Fitting a nanobody to a COQ10 START domain protein

The surface in question is a patch of strands and adjoining loops on a coenzyme Q-binding COQ10 START domain protein from Gammaproteobacteria. It offers a mix of charged side chains, hydrophobic ones and exposed backbone.

Target: MKVTRSVLVPYDAEEMFDVVNDVSSYPSFVPGCMDATVLESTPETMRATLMIKRAGVSLTLTTNNRLNRPSSIELGLVDGPFRYLSGQWRFEPLGDDGCRVALNLDFAASSLTALVIESMFGRMADEMVDAFVARAEHLYTDEN

Starting nanobody: EVQLVESGGGLVQAGGSLRLSCVASGITISDDSMAWYRQPPGNERDWVATIRPSGTYYADSVKGRFTVSRDNAKNTLYLQMNSLEPEDTATYYCWDAEDFIWGQGTLVTVSS

Here is the predicted structure of the unmutated complex.
């Protein structure tokens, strides 16, 4: 299954990169993310375990991401209910104050319930882009 | 230094077999999530097979023909490729998710 999403936002690439890479905060604003445990965080690496529960479907996945701040985050699957999962976030500058945020994700579930897992995870992944935009508005817009 | 080095590629006739090796150095791969990918000439990199402690998984196009395995004593990942077809022509890469590292690739050419 492939998920491709792209949006234009009035936040720069550094701001949007930092929102997406703030994995420990995901349970507070990413719908369906019940827990996020950061296992390793360096300028080049983000390794984390996510617990996702949505519409009676739950999964746990561990990713090891390669970071190229502010331009990209490459996703690698360490463990989870997938035969494979790969993907990339891209943050492409648009003028001085904005960027294009793009998600490309490719995955296939490993179980007999693959259709249910793929549908739930694909929908969540699509909605994550909207959640990050809303999070950036919360963090970077000083309207009080 | 952490490296993955593939070998065993070459020219083979359709219906033939090859065994690819991926030797790891600087890391121990015994329980790692690892995969084989391939990149056909002029195309994107495609997933082929995955090995984890939980099991092995295959792309539909290679299932029943390809087998991924691991020899922990030699710190080596293998891909046994049987009943090769011209469509299997690609550069084959091994990948380790635990260290996020790719090998340099080994070319497989299947001629009719």
């Amino acid at each position: 299954m492939k998920v491709t999403r792209s949006v234009l936002v009035p936040y720069d690439a550094e701001e949007m990169f930092d929102v997406v890479n703030d994995v420990s905060s995901y349970p507070s604003f990413v719908p369906g993310c019940m827990d996020a445990t950061v296992l390793e965080s360096t300028p080049e690496t983000m390794r984390a375990t996510l617990m996702i529960k949505r519409a009676g479907v739950s999964l746990t996945l561990t990713t090891n991401n390669r970071l190229n701040r502010p331009s990209s985050i490459e996703l690698g699957l360490v463990d989870g209910p997938f035969r494979y999962l790969s993907g990339q976030w891209r943050f492409e500058p648009l003028g001085d104050d904005g960027c294009r945020v793009a998600l490309n994700l490719d995955f296939a579930a490993s179980s007999l319930t693959a259709l249910v897992i793929e549908s739930m995870f694909g929908r969540m992944a699509d909605e994550m882009v909207d959640a990050f935009v809303a999070r950036a508005e919360h963090l970077y817009t000083d309207e009080n | 230094e952490v490296q993955l080095v593939e070998s065993g590629g070459g020219l083979v006739q359709a219906g033939g077999s090859l065994r690819l090796s991926c030797v790891a150095s600087g890391i121990t791969i015994s329980d790692d999530s690892m995969a084989w990918y391939r990149q056909p000439p002029g195309n994107e990199r495609d997933w082929v097979a995955t090995i984890r402690p939980s099991g092995t998984y295959y792309a539909d196009s290679v299932k029943g023909r390809f087998t991924v395995s691991r020899d922990n004593a030699k710190n080596t990942l293998y891909l046994q490729m049987n009943s090769l077809e011209p469509e299997d022509t690609a550069t084959y890469y091994c990948w380790d998710a635990e260290d996020f590292i790719w090998g340099q690739g080994t070319l497989v050419t299947v001629s009719s």

All structures are modelled, and every effect reported here is computed rather than measured. Numbering runs sequentially along each chain, with no antibody scheme. Mutations are always in the nanobody, and each candidate is compared with the working design, the best one so far.

Problem: If arginine in place of Ser33, tryptophan in place of Arg52, glutamate in place of Tyr57 and tyrosine in place of Phe100 were the only differences from the starting design, would predicted binding remain the same?

Solution: No, it would fall sharply. Originally, Ser33 (CDR1) and Arg52 (CDR2) hydrogen-bond to target backbone at Val78 and Phe82, Tyr57 (CDR2) rests on target Arg83 and Ser110, and Phe100 (CDR3) covers target Arg66 and Glu74 through Gly76. The candidate has no reliable placement, so the cause is unclear.

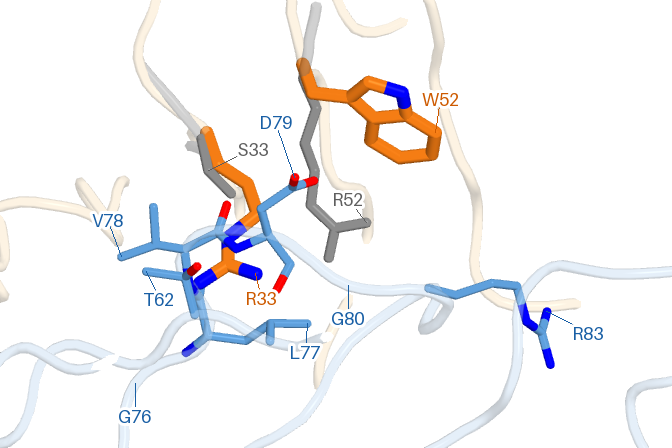
Arg33 and Trp52 overlaid on the earlier pose near target Val78 and Asp79, with old side chains gray, new ones orange and the target blue. Throughout, dashed lines are the polar contacts of just the one model drawn; the text counts only contacts that most of the models share.

Problem: How do methionine in place of Arg52, lysine in place of Pro53 and arginine in place of Tyr57 look for predicted binding?

Solution: Promising: it improves, and this becomes the working design. In CDR2, Met52 gives up the Phe82 bond and packs against target Asp79, which Lys53 only grazes. Arg57 keeps tyrosine's contacts and hydrogen-bonds to the backbone of target Gly80, a job suited to its long, donor-rich side chain. Unchanged Ser54 now bonds to Asp79. These gains apparently outweigh backbone bonds lost elsewhere.

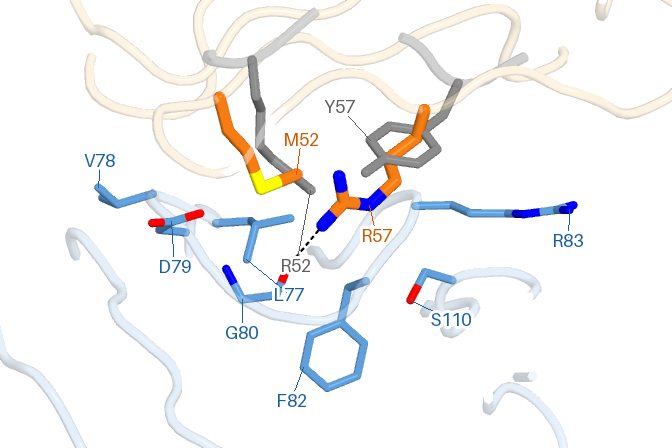
Met52 and Arg57 with target Asp79, Gly80 and Arg83.

Problem: Are threonine in place of Ser33, aspartate in place of Thr50 and tyrosine in place of Arg57 a predicted gain in affinity?

Solution: No, they greatly reduce it. Thr33 shifts a backbone bond from target Leu77 to Val78. In CDR2, Asp50 loses threonine's bond to the target's Arg83 backbone, perhaps because a carboxylate cannot donate one. Tyr57 loses target Gly80 and Ser110, and Met52 and Ser54 release Asp79.

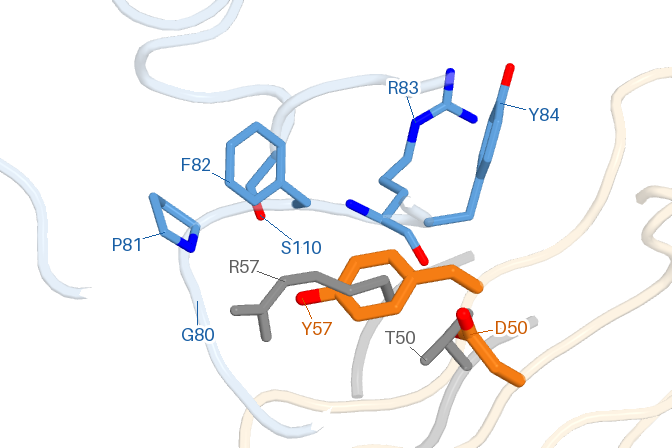
Tyr57 and Asp50 with target Gly80, Arg83 and Tyr84.

Problem: Is the modelled effect on affinity of aspartate in place of Ser54, lysine in place of Arg57, glycine in place of Asp99 and tryptophan in place of Phe100 positive, negative or null?

Solution: Strongly negative. No dependable pose emerges. Asp99 in CDR3 only brushed target Arg66, but Ser54 bonded to target Asp79, where a second carboxylate could be repelled.

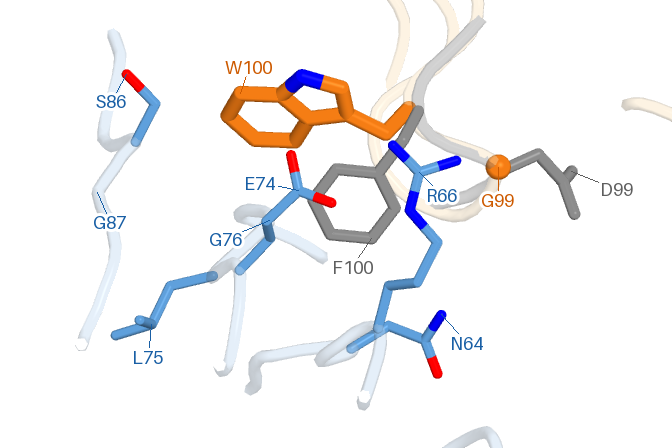
Trp100 and Gly99 overlaid on the earlier pose near target Arg66 and Glu74.

Problem: Predict the consequence for target engagement of arginine in place of both Met52 and Ser54, tyrosine in place of Arg57 and tyrosine in place of Glu98.

Solution: Probably much weaker engagement. The model cannot settle on a complex. The mutations replace CDR2's partners for target Asp79 and Gly80, along with CDR3's salt bridge from Glu98 to target Arg47, so blame cannot be assigned.

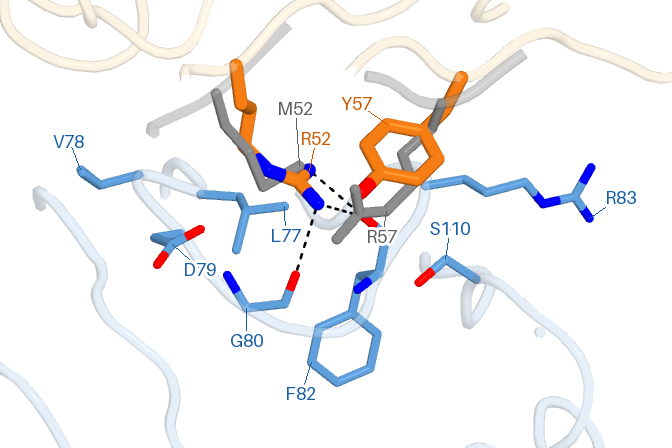
Arg52 and Tyr57 with target Asp79, Gly80 and Arg83.

Problem: Summarise the expected binding with glycine in place of Ser33, phenylalanine in place of Ser54 and glycine in place of Asp99.

Solution: Greatly reduced binding. The docking is uncertain. Both serines hydrogen-bonded to the target, at Leu77 and Asp79, and neither replacement has a hydroxyl to offer.

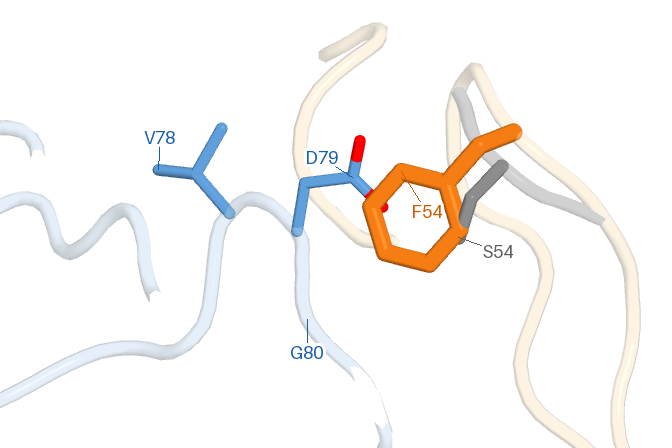
Phe54 overlaid on the earlier pose near target Val78, Asp79 and Gly80.

Problem: If proline in place of Ser33, glycine in place of Ser54, asparagine in place of Tyr58 and leucine in place of Phe100 were the only differences, would predicted binding remain the same?

Solution: No, it would drop steeply. Tyr58 in CDR2 hardly met target Arg83. Losing two hydroxyls and Phe100's broad ring may matter more, though without a credible pose that is conjecture.

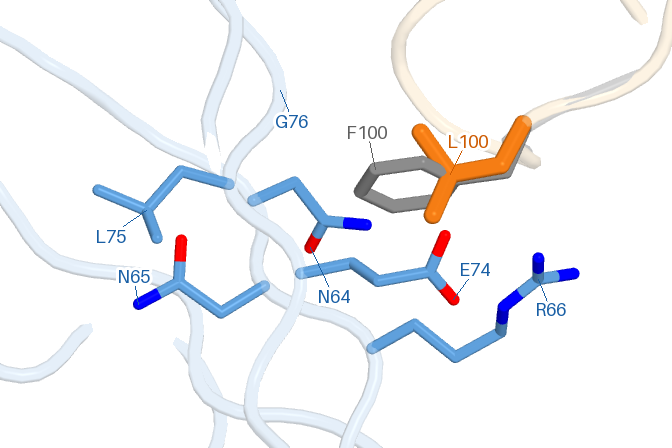
Leu100 overlaid on the earlier pose near target Arg66, Glu74 and Leu75.

Problem: How do glutamate in place of Ser30, tyrosine in place of Ala97 and tyrosine in place of Glu98 look for predicted binding?

Solution: Promising: it improves, and all three carry forward. In CDR3, Ala97 scarcely reached the target, whereas Tyr97 lies against its Gly76 and Leu77. Tyr98 trades the salt bridge for packing on target Arg47, keeping contact with Val78 and Asn64. Asp99's backbone gains a bond to target Arg66. Position 30 in CDR1 has no lasting contact either way, so the rings covering the strands are the likelier explanation.

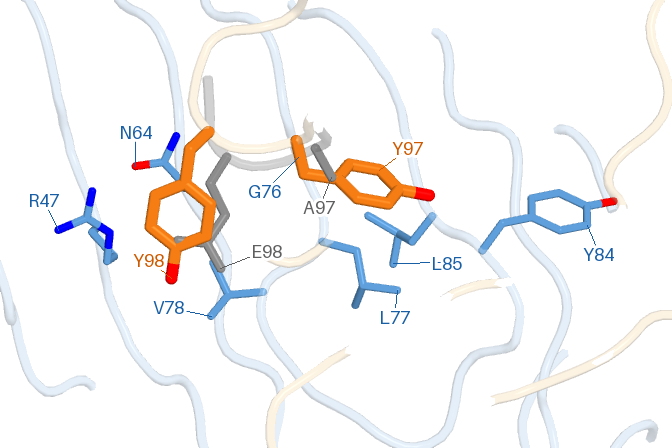
Tyr97 and Tyr98 with target Arg47, Gly76, Leu77 and Val78.

Problem: Are alanine in place of Ser33, proline in place of Lys53, lysine in place of Arg57 and leucine in place of Tyr98 a predicted gain in affinity?

Solution: No, affinity falls heavily. The new contacts cannot be trusted. Possible costs include Ser33's hydroxyl, Tyr98's ring on target Arg47, and Arg57's bonds to target Gly80 and now Ser110, which lysine may not reproduce.

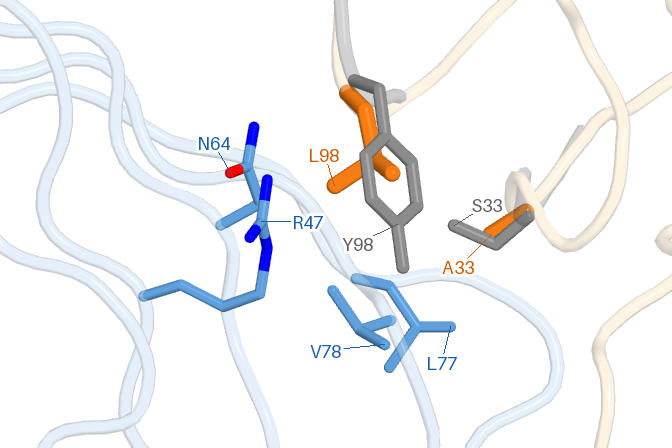
Leu98 and Ala33 overlaid on the earlier pose near target Arg47 and Val78.

Problem: Is the modelled effect on affinity of isoleucine in place of Ser33, serine in place of Thr50 and phenylalanine in place of Tyr97 positive, negative or null?

Solution: Markedly negative. No convincing complex forms. Two mutations are conservative, while isoleucine puts a branched hydrocarbon where serine bonded to the target's Leu77 backbone, making it a plausible but unproven culprit.

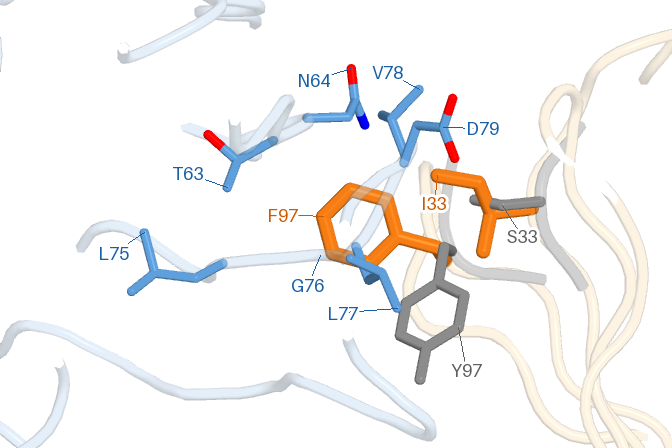
Phe97 and Ile33 overlaid on the earlier pose near target Gly76, Leu77 and Val78.

Problem: Predict the consequence for engagement of tyrosine in place of Ser33, isoleucine in place of Tyr97 and leucine in place of Phe100.

Solution: Probably far weaker engagement. The pose is unresolved. Two flat rings that lay around target Gly76 become branched chains that may fit less well, and Tyr33 could crowd target Val78.

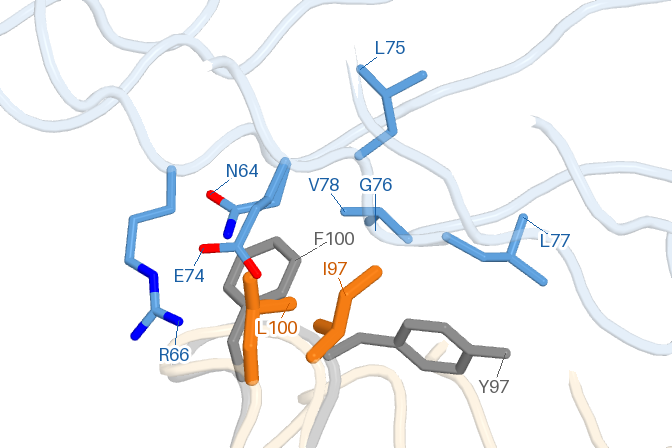
Leu100 and Ile97 overlaid on the earlier pose near target Arg66, Gly76 and Leu77.

Problem: Summarise the expected binding with leucine in place of Tyr58, histidine in place of Tyr97 and isoleucine in place of Tyr98.

Solution: Much reduced binding. Leu58 stays marginal, and His97 still meets target Gly76 and Leu77. Ile98, however, touches target Asn64 while losing Arg47 and Val78, and Asp99's bond to target Arg66 disappears. This suggests that tyrosine's reach matters at 98.

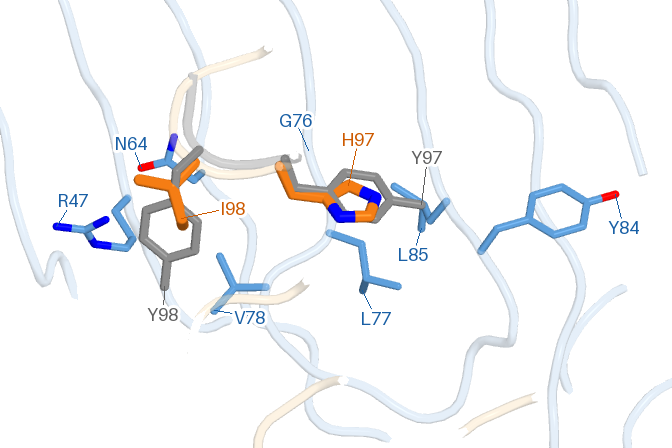
His97 and Ile98 with target Arg47, Asn64, Leu77 and Val78.

Problem: If alanine in place of Tyr97, aspartate in place of Tyr98 and histidine in place of Phe100 were the only differences, would predicted binding remain the same?

Solution: No, it would decrease greatly. Asp98 forms a salt bridge with target Arg47, and His100 bonds to target backbone at Asn64 and Arg66. But Ala97 loses target Leu77, Asp98 loses Val78 and His100 loses Gly76. Polar bonds seem a poor exchange for this packing.

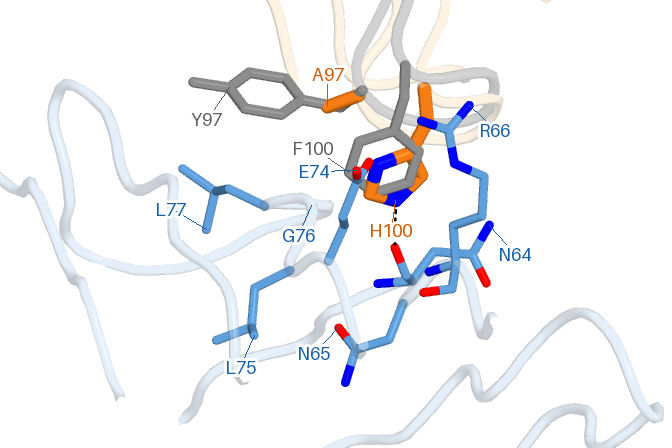
His100 and Ala97 with target Asn64, Arg66 and Gly76.

Problem: How do leucine in place of Ser33, tyrosine in place of Arg57, alanine in place of Tyr98 and tyrosine in place of Asp99 look for predicted binding?

Solution: Poor; it deteriorates badly. The nanobody finds no clear seat. Side chains serving target Leu77, Gly80 and Arg47 are all replaced, and their effects cannot be separated.

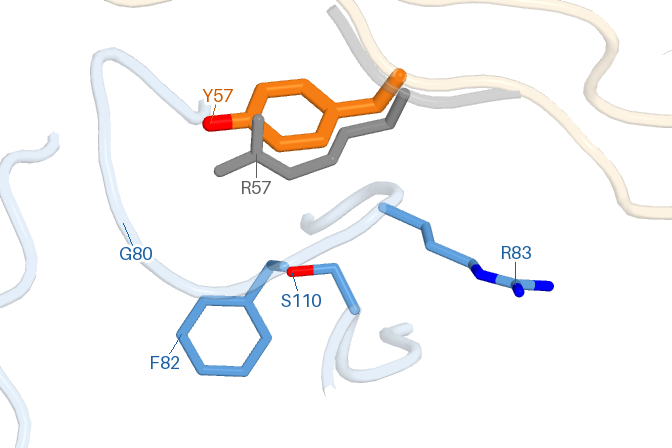
Tyr57 overlaid on the earlier pose near target Gly80, Arg83 and Ser110.

Problem: Are glycine in place of Ser54, aspartate in place of Tyr58 and aspartate in place of Tyr98 a predicted gain in affinity?

Solution: No, they bring a large loss. The arrangement is too uncertain to read, but glycine lacks the hydroxyl that held target Asp79, and aspartate offers little surface to cover target Val78.

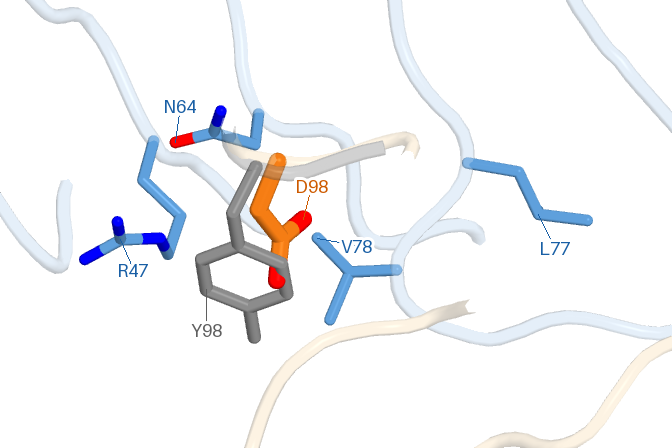
Asp98 overlaid on the earlier pose near target Arg47 and Val78.

Problem: Is the modelled effect on affinity of histidine in place of Asp32, proline in place of Lys53, tryptophan in place of Tyr58 and glycine in place of Asp99 positive, negative or null?

Solution: Positive, giving a new working design. Pro53 packs on target Asp79, which lysine only skimmed. Gly99 keeps the bond to target Arg66, since it uses backbone alone. His32 (CDR1) and Trp58 make no steady contact, and Ser33's bond shifts to target Val78. The contacts explain the gain only partly. Pro53 and Gly99 both appeared in losing candidates, so a mutation's company matters.

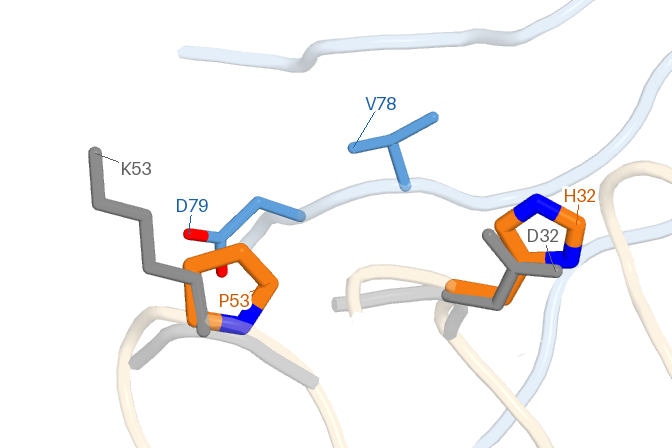
Pro53 and His32 with target Val78 and Asp79.

Problem: Predict the consequence for engagement of glutamate in place of Met52, asparagine in place of Tyr97 and leucine in place of Tyr98.

Solution: Probably much weaker engagement. There is no trustworthy pose. Glu52 could repel target Asp79, and both CDR3 tyrosines are gone, including Tyr97, which in the working design also bonds to the backbone of target Leu85.

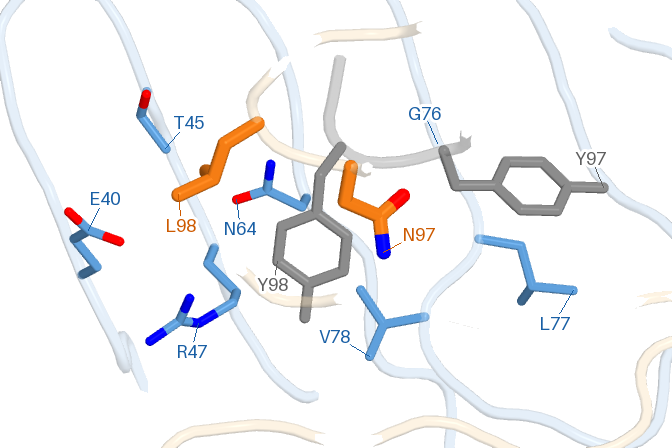
Asn97 and Leu98 with target Arg47, Leu77 and Val78.

Problem: Summarise the expected binding with tyrosine in place of Arg57, alanine in place of Tyr97 and arginine in place of Tyr98.

Solution: Sharply reduced binding. Tyr57 retains packing but loses the bonds to target Gly80 and Ser110. Ala97 gains a backbone bond to target Asn64 but gives up Gly76, Leu77 and Leu85. Arg98 sets a positive charge beside target Arg47, probably adding repulsion.

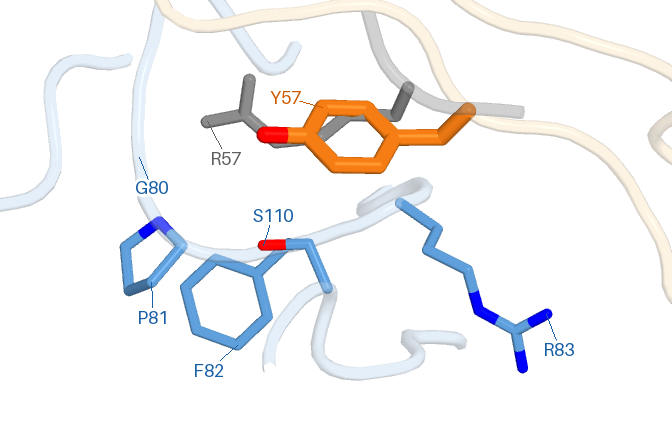
Tyr57 with target Gly80, Arg83 and Ser110.

The best design is therefore the sixteenth candidate, with a confidently modelled interface and far better predicted binding than the start. It differs by Glu30, His32, Met52, Arg57, Trp58, Tyr97, Tyr98 and Gly99.

Final nanobody: EVQLVESGGGLVQAGGSLRLSCVASGITIEDHSMAWYRQPPGNERDWVATIMPSGTRWADSVKGRFTVSRDNAKNTLYLQMNSLEPEDTATYYCWDYYGFIWGQGTLVTVSS

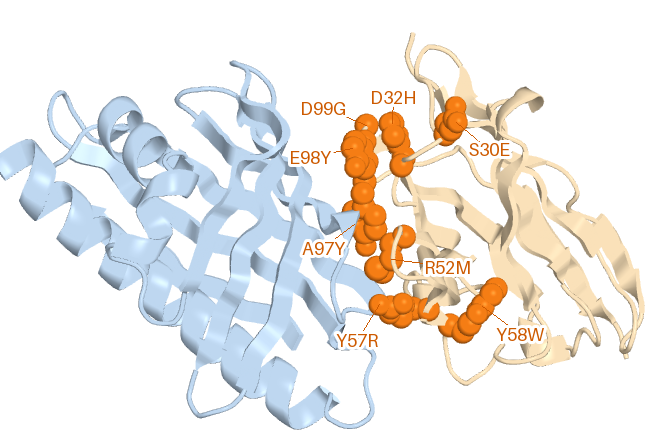
The final complex, with the target pale blue, the nanobody pale orange and side chains that differ from the start as orange spheres.

What does this target want? On its strands, the predictions favor aromatic cover from CDR3: Tyr97 on target Gly76 and Leu77, Tyr98 on Arg47, Asn64 and Val78, and Phe100 across Asn65, Arg66 and Glu74 through Gly76. Position 99 contributes only backbone.

Around target Val78 to Gly80, they favor small hydroxyl side chains at nanobody positions 33 and 54, uncharged packing from Met52 and Pro53, and a long hydrogen-bond donor in Arg57. Target Arg83 is held by the nanobody's Thr50 and framework Trp47, which bond to its backbone, and by a salt bridge from framework Asp60.

The predictions disfavor replacing either serine, shrinking the CDR3 rings, trading their packing for polar bonds, and placing like charges beside target Asp79 or Arg47. Because every candidate changes several residues, these preferences are inferences from combinations.